# A nanobody against a bacterial PqqA-binding protein

The target is a bacterial protein that binds PqqA, the peptide precursor of the cofactor pyrroloquinoline quinone.

Target sequence: MRAEETDVPRLPRGVKLKYDQVRERHVLLAPERAFDIDETAAAVLELVDGQRTCGQIVDALALRFDEKREVIADDVRDMIGDLIARRVIER

Starting nanobody: QLQLVESGGGLVQAGGSLRLSCTASGSTRKMGWFRQGPGKEREFVAYIFRRGVIAYYADSVKGRFTISRDNAKNTLYLQMNSLKSEDTAVYYCAAEGSDGSGGTVWGKGTRVTVSS

Predicted complex (target, then binder):
């Protein structure tokens, strides 16, 4: 499943993105679990705020990565779709 | 039917480097590497999304391993640097087919042995 560019993804109640300075890693905290996430995934999740569309997230990351928008969109839409399926993100 | 063939495994001294390759017989979505050390369960190493922009890594390899892909060659890579004895394992390539509707396809694995 892929996210649509018009989707407005958000973290569900009880899910938070946090930088753990002691462990020097990003952690995705959920009510029954925590997820270790890498720096690239964290960059996407930092833009998931319930206000930006998936397309706006793509635009921001295309500038950051200096990469074709189409290329960024394919991976961001796949990642967000995966996280929706894992119930880490709501659309 | 999608098929995956790994190569590049071998014997290397601790602190050394190796590059693993996995060639797919067709287009793929998400691809990744998993490994199984002696007496251990198979564990996640890294995966990369279809365009090669976004990747995830296990904590144990972050900063030392780099996953990448060359879609023109249908080939997935794992550059392994600063190798440790605990990286000794059979490394398996995994992939989803182009439409993502099926399950995961696995390669047969390539053996990496890190000697001290």
């Amino acid at each position: 499943m892929r996210a649509e560019e018009t989707d407005v993804p958000r973290l569900p109640r009880g899910v938070k993105l946090k930088y753990d300075q002691v462990r020097e890693r990003h952690v995705l905290l959920a009510p029954e679990r925590a997820f270790d996430i890498d720096e690239t995934a964290a960059a996407v999740l930092e833009l998931v705020d319930g206000q930006r569309t998936c397309g706006q997230i793509v635009d921001a990351l295309a500038l950051r990565f200096d990469e074709k928008r189409e290329v960024i969109a394919d991976d961001v839409r796949d990642m967000i779709g995966d996280l929706i399926a894992r119930r880490v993100i709501e659309r | 039917q999608l098929q995956l063939v790994e190569s590049g495994g071998g014997l290397v001294q601790a602190g050394g480097s190796l590059r693993l390759s996995c060639t797919a017989s067709g287009s793929t979505r998400k691809m990744g590497w998993f490994r199984q050390g002696p007496g251990k369960e198979r564990e996640f190493v890294a995966y990369i999304f279809r365009r090669g922009v976004i990747a995830y890594y296990a904590d144990s390899v972050k900063g030392r391993f780099t996953i990448s892909r060359d879609n023109a060659k249908n080939t997935l890579y794992l550059q392994m640097n600063s190798l440790k004895s605990e990286d000794t394992a059979v490394y398996y390539c995994a992939a989803e087919g182009s439409d993502g509707s099926g399950g995961t396809v696995w390669g047969k694995g390539t053996r990496v042995t890190v000697s001290s």

The target site is largely helical and acidic. Asp74, Asp75, Asp78 and Asp82 lie along a helix beside the nonpolar Val71, Ile72 and Met79, while Arg25 and the stretch from Asp36 to Ala41 form a flank. The starting binder meets this surface mainly through its residues 49 to 56. Numbering is sequential along each chain and follows no antibody scheme. All structures and binding effects here, however plausible, are computed rather than measured.

## Step 1: p.Phe49Tyr

In a word, the prediction for p.Phe49Tyr is better. The binder's ring still rests against target Asp75, Asp78, Met79 and Asp82, and its new hydroxyl donates a hydrogen bond to Asp82. Adding a polar bond without sacrificing packing probably explains the gain. This variant becomes the running best.

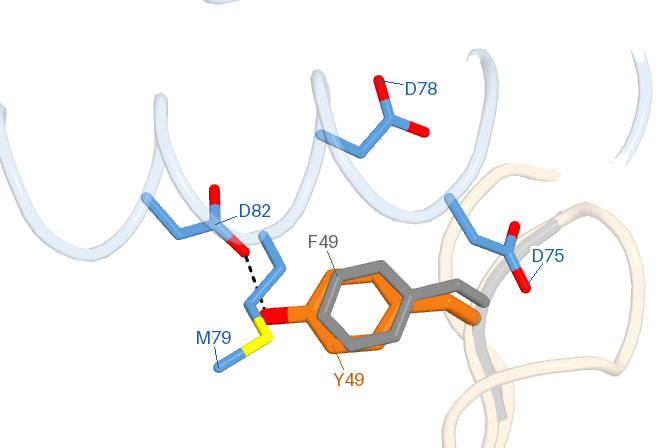
Binder p.Phe49Tyr, with the old side chain gray, the new one orange, and target Asp75, Asp78, Met79 and Asp82 blue. Throughout, dashed lines are the polar contacts of just the one model drawn; the text follows the consensus of the predictions, so the two can differ.

## Step 2: p.Val53Ile

Per the model, binding after p.Val53Ile moves upward from the running best. The binder residue keeps its contacts with target Ile72 and Asp75 and trades Phe65 for Val71. The extra carbon may fill this nonpolar patch more fully. The mutation is carried forward.

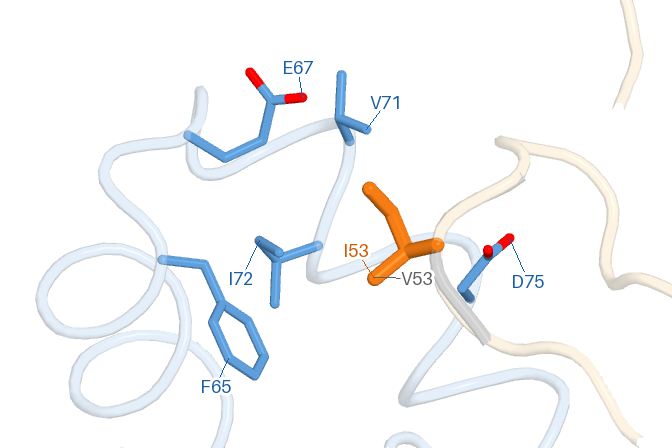
Binder p.Val53Ile beside target Phe65, Glu67, Val71, Ile72 and Asp75.

## Step 3: p.Arg50His

Variant p.Arg50His, modelled against the target, shows essentially no change in affinity. Histidine gives up a salt bridge to target Asp78, escapes the like charge of Arg2 and hydrogen-bonds to Asp74. Binder Arg29 now pairs with both acids but itself approaches target Arg2, so the exchanges may cancel. The running best stands.

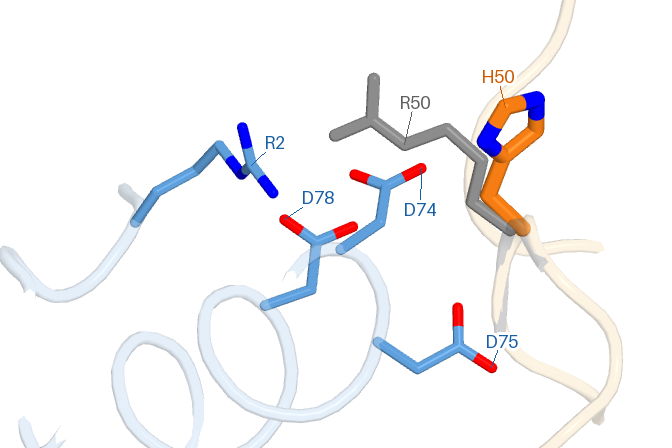
Binder p.Arg50His beside target Arg2, Asp74, Asp75 and Asp78.

## Step 4: p.Arg51Trp + p.Ala55His + p.Tyr56Leu

Summed up briefly, the prediction for this trio is far worse. Binder Trp51 replaces a salt bridge to target Asp74 with a hydrogen bond. Binder His55 bonds to target Asp38 but loses the backbone link to Thr40, and binder Leu56 touches target Ile37 instead of Asp38 and Ala41. Binder Ile54 also loses its backbone bond to target Asp75. Blame cannot be apportioned, and the set is dropped.

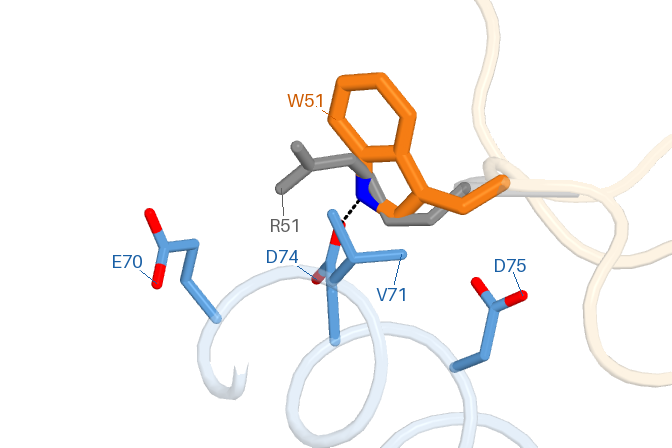
Binder p.Arg51Trp beside target Glu70, Val71, Asp74 and Asp75.

## Step 5: p.Arg51Gly

Computed binding after p.Arg51Gly moves neither appreciably up nor down. Side-chain contacts with target Val71, Asp74 and Asp75 vanish, salt bridge included, while the backbone bond to Asp75 survives. The main chain seems to matter more here than the arginine. The running best keeps Arg51.

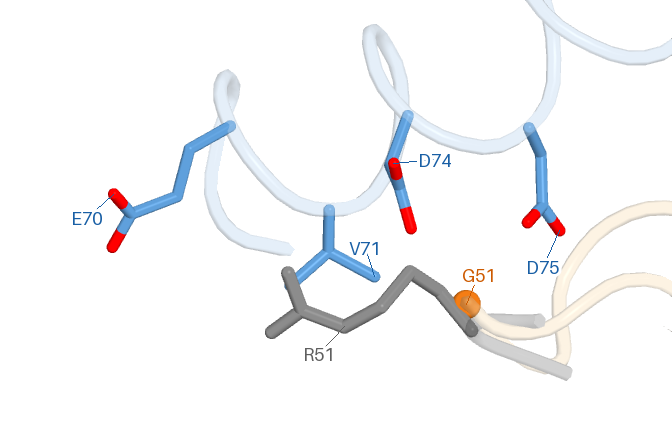
Binder p.Arg51Gly beside target Glu70, Val71, Asp74 and Asp75.

## Step 6: p.Arg50His + p.Ala55Thr + p.Gly103Phe

This variant, assessed against the target, shows a predicted gain in affinity. Binder His50 again bonds to target Asp74, while binder Arg29 pairs with target Asp74 and Asp78. Binder Thr55 retains the backbone bond to target Thr40, and binder Phe103 finds no lasting partner. The histidine alone is neutral, which suggests a role for the other mutations or the combination, but the contacts do not reveal it. All three enter the running best.

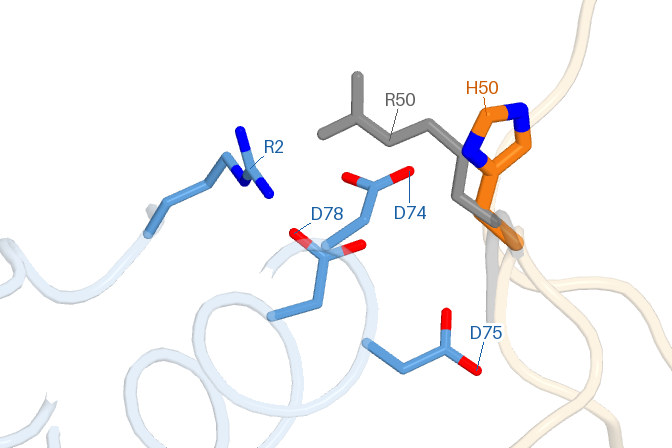
Binder p.Arg50His with target Arg2, Asp74, Asp75 and Asp78.

## Step 7: p.Arg51Tyr + p.Thr55Tyr + p.Tyr56Ile

The short verdict on this set's predicted binding is far worse. Binder Tyr55 touches target Thr40 without the backbone bond. Binder Ile56 only grazes target Asp38, where tyrosine spans Arg25 and Asp36 to Asp38. A loosened flank is a plausible cause, though no mutation is isolated. None is kept.

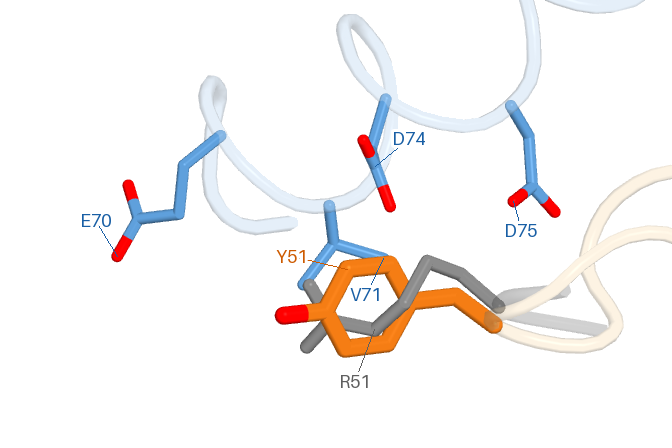
Binder p.Arg51Tyr beside target Glu70, Val71, Asp74 and Asp75.

## Step 8: p.Arg29Gln

Relative to the running best, modelled binding after p.Arg29Gln moves downward. Neutral glutamine merely brushes target Asp78, whereas arginine forms salt bridges with Asp74 and Asp78. Binder Arg51 picks up target Asp74, apparently without repaying the lost charge. The binder retains Arg29.

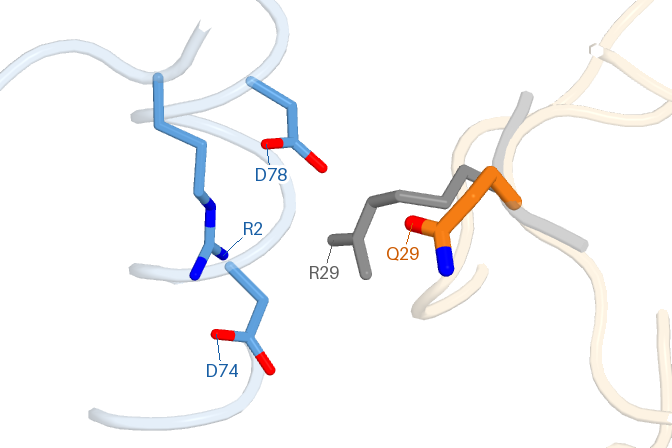
Binder p.Arg29Gln beside target Arg2, Asp74 and Asp78.

## Step 9: p.Thr55Pro

Variant p.Thr55Pro shows a large loss in predicted affinity and is discarded. It cannot be placed reliably on the target, so its contacts are unknown. Proline lacks an amide hydrogen and constrains the main chain, either of which could disrupt the backbone bond to target Thr40.

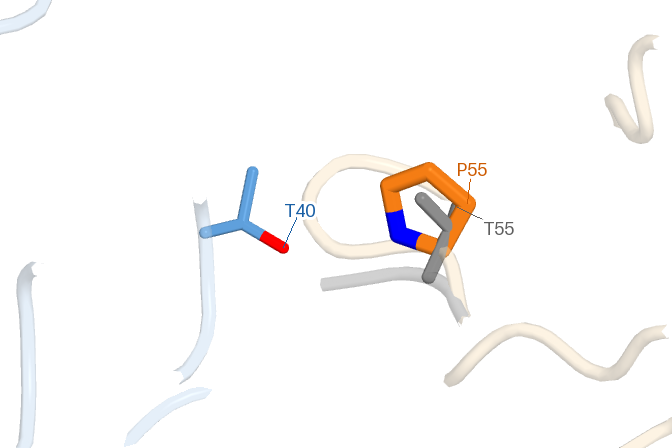
Binder p.Thr55Pro, laid onto the earlier design's pose, beside target Thr40.

## Step 10: p.Ile53Thr

Put briefly, p.Ile53Thr is predicted to be far worse. Threonine adds a hydrogen bond to target Asp75 but loses touch with Phe65 and Val71, and binder Ile54 loses its backbone bond to target Asp75. The polar gain seems a poor substitute for nonpolar coverage. Isoleucine stays.

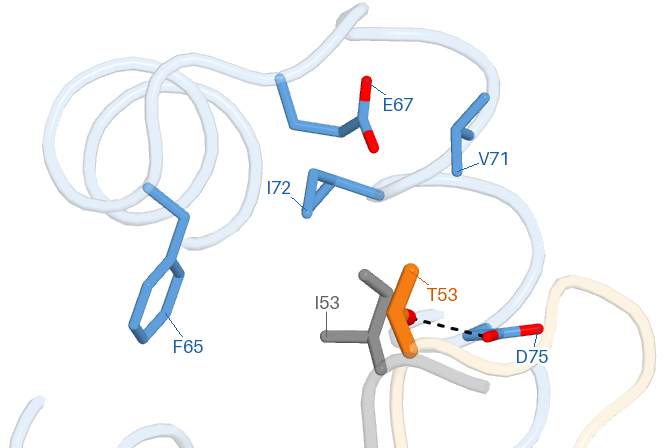
Binder p.Ile53Thr beside target Phe65, Glu67, Val71, Ile72 and Asp75.

## Step 11: p.Arg51Gly + p.Ile53Leu + p.Thr104Val

Per the model, binding after these mutations stays about level. Binder Gly51 keeps its backbone bond to target Asp75, binder Leu53 still reaches target Phe65 and Ile72, and binder Val104 makes no persistent contact. Leucine appears an adequate hydrophobic substitute in this company. The running best is unchanged.

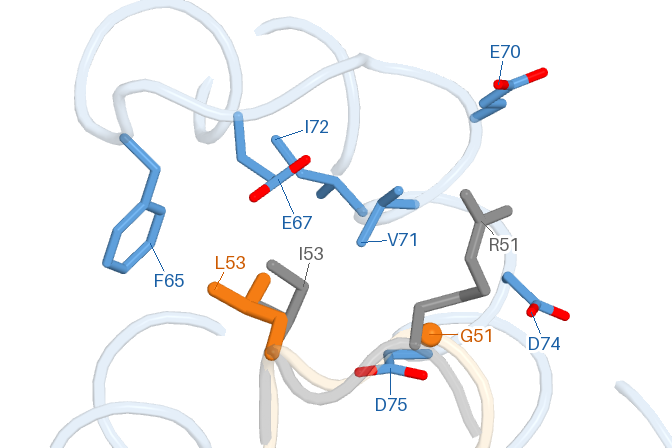
Binder p.Arg51Gly + p.Ile53Leu beside target Phe65, Val71, Ile72, Asp74 and Asp75.

## Step 12: p.Tyr49Thr + p.Arg51Tyr + p.Tyr56Arg

Set against the target, this variant shows a large computed loss in affinity and is not kept. No dependable bound arrangement emerges. Removing the binder's broadly contacting rings at 49 and 56 could be responsible, but the individual effects cannot be separated.

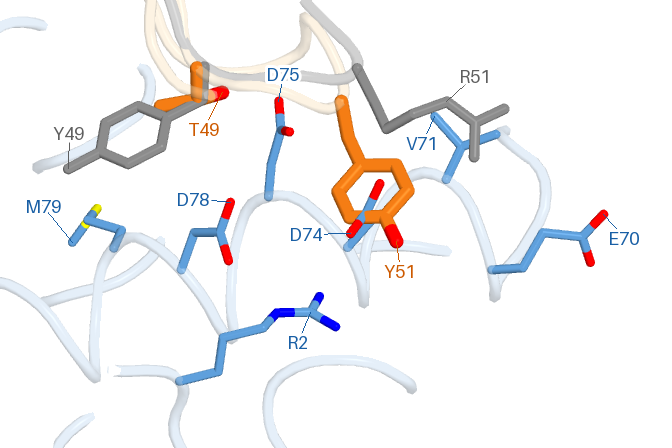
Binder p.Tyr49Thr + p.Arg51Tyr, laid onto the earlier design's pose, near target Val71, Asp74, Asp75, Asp78 and Met79.

## Step 13: p.His50Arg + p.Arg51Gly + p.Gly100Pro

One word covers the prediction for this combination: worse. Binder Arg50 pairs with target Asp74 but sits near the positive Arg2, and binder Arg29 loses its own bridge to that acid. In the binder, Gly51 sheds side-chain packing and Pro100 only skims the target's Met1. The arginines may be competing, although the cause is not isolated. The set is dropped.

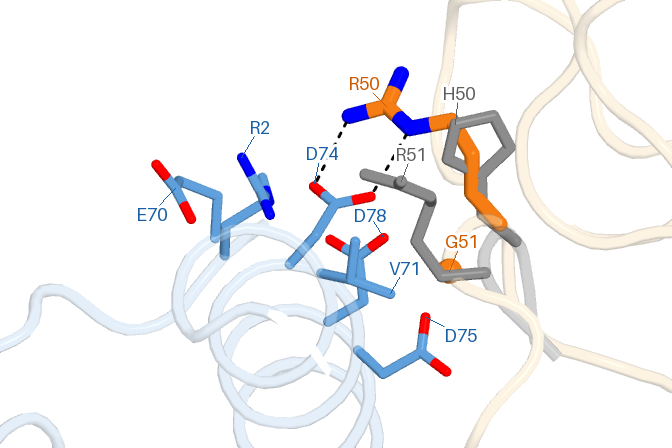
Binder p.His50Arg + p.Arg51Gly beside target Arg2, Val71, Asp74, Asp75 and Asp78.

## Step 14: p.Lys30Tyr

Expected binding after p.Lys30Tyr falls far below the running best. The salt bridge to target Asp82 disappears, and tyrosine finds no stable contact in return. Binder Arg29 and His50 also let go of target Asp74. The lysine, which is retained, probably secures this end of the acidic helix.

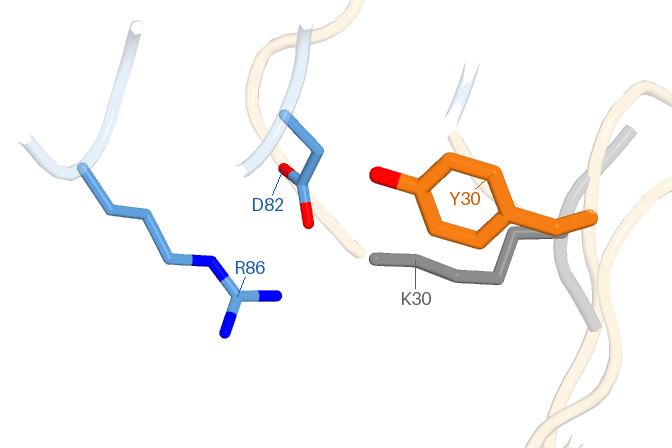
Binder p.Lys30Tyr beside target Asp82 and Arg86.

## Step 15: p.Gly52Lys

Variant p.Gly52Lys, modelled with the target, suffers a large loss in affinity and yields no trustworthy complex. Glycine bonds through its backbone to target Asp75. A side chain here may crowd that acid or strain the binder's turn, despite the complementary charge. Glycine remains.

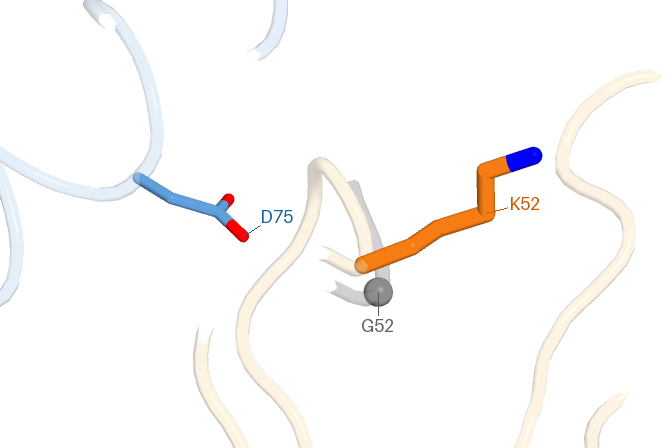
Binder p.Gly52Lys beside target Asp75.

## Step 16: p.Tyr56Trp

In a word, the computed result of p.Tyr56Trp is worse. The larger ring keeps target Ile37 and gains Ala41 but leaves Arg25, Asp36 and Asp38. Binder Tyr57 also loses its backbone bond to target Arg25. Aromatic character alone seems insufficient on this polar flank, and tyrosine is kept.

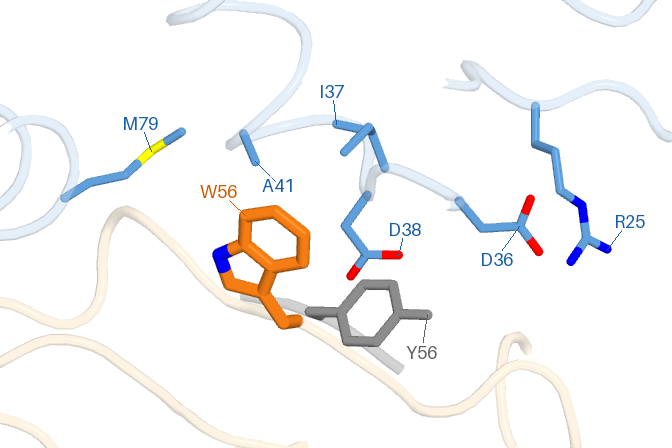
Binder p.Tyr56Trp beside target Arg25, Asp36, Ile37, Asp38, Ala41 and Met79.

## Step 17: p.Tyr49Asp

Predicted binding after p.Tyr49Asp moves sharply downward, and the binder's placement becomes uncertain. Aspartate removes the ring and would put a negative charge among target Asp75, Asp78 and Asp82. Lost packing and repulsion are both likely contributors. The running best keeps Tyr49.

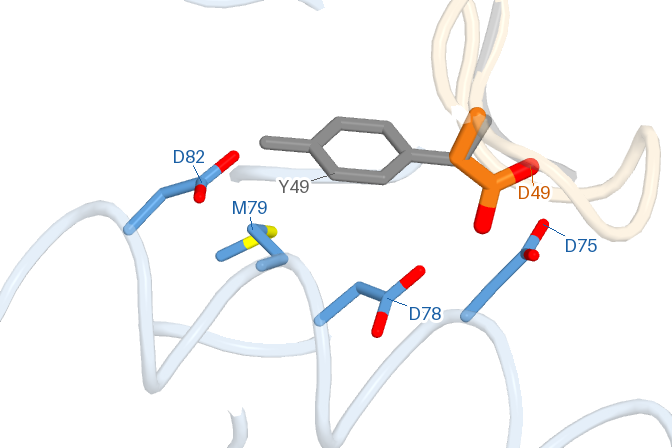
Binder p.Tyr49Asp, laid onto the earlier design's pose, beside target Asp75, Asp78, Met79 and Asp82.

## Step 18: p.Arg51Tyr + p.Ile54Val + p.Glu96Asp

This variant, assessed against the target, shows a large predicted loss in affinity. Binder Val54 keeps target Met79 but loses both packing and backbone bonding to Asp75, and binder Tyr51 no longer leans on that acid. Binder Asp96 avoids the like charge of target Asp82. A weaker hold on Asp75 may explain the result, but no single mutation can be blamed. None is adopted.

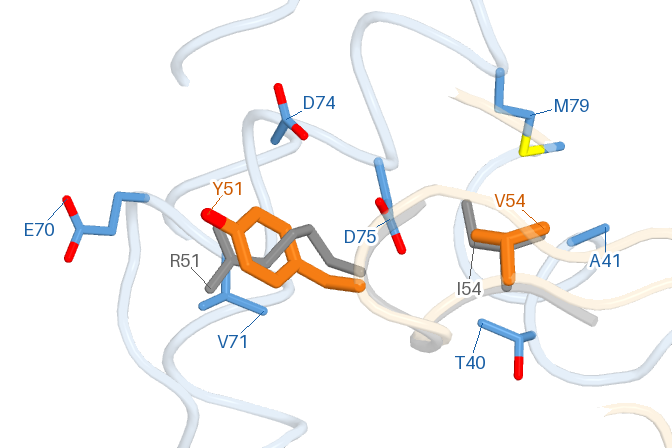
Binder p.Arg51Tyr + p.Ile54Val beside target Thr40, Ala41, Val71, Asp74, Asp75 and Met79.

## The resulting design

The overall best comes from step 6 and carries p.Phe49Tyr + p.Arg50His + p.Val53Ile + p.Ala55Thr + p.Gly103Phe. It is predicted to bind far better than the starting nanobody, with a confidently modelled interface.

Final sequence: QLQLVESGGGLVQAGGSLRLSCTASGSTRKMGWFRQGPGKEREFVAYIYHRGIITYYADSVKGRFTISRDNAKNTLYLQMNSLKSEDTAVYYCAAEGSDGSGFTVWGKGTRVTVSS

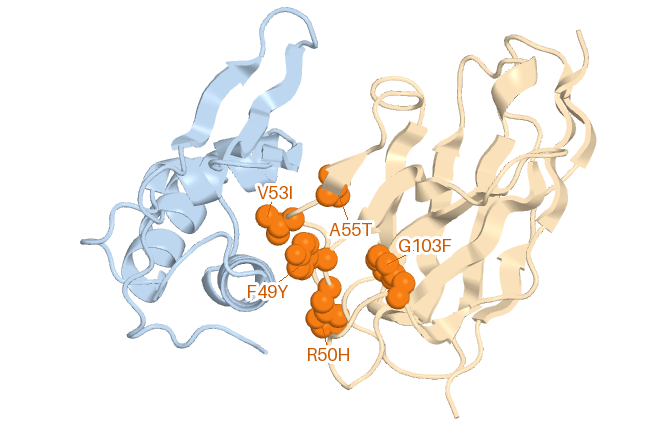
The whole final complex, with the target pale blue, the binder pale orange and side chains that differ from the start as orange spheres.

## What this target wants from a binder

The predictions favor a binder whose backbone at positions 50 to 54 gathers around target Asp75, with glycine at 52. Around this core they favor binder Tyr49 against target Met79 and Asp82, and isoleucine, or perhaps leucine, at binder position 53 against target Phe65 and Ile72. Binder Ile54 appears worth keeping, although it is never varied alone.

Along the acidic helix, they favor positive side chains at binder positions 29 and 30. On the flank, they favor binder Tyr56 and a small residue at 55 whose backbone can bond to target Thr40. Binder position 50 accepts histidine or arginine, and 51 can lose its side chain in some backgrounds.

They disfavor removing the binder's charge at 29 or 30, and placing aspartate at 49, lysine at 52, threonine at 53, proline at 55 or tryptophan at 56. Aromatic residues at 51 and 55 occur only in combinations that fare poorly, so their own effects remain uncertain.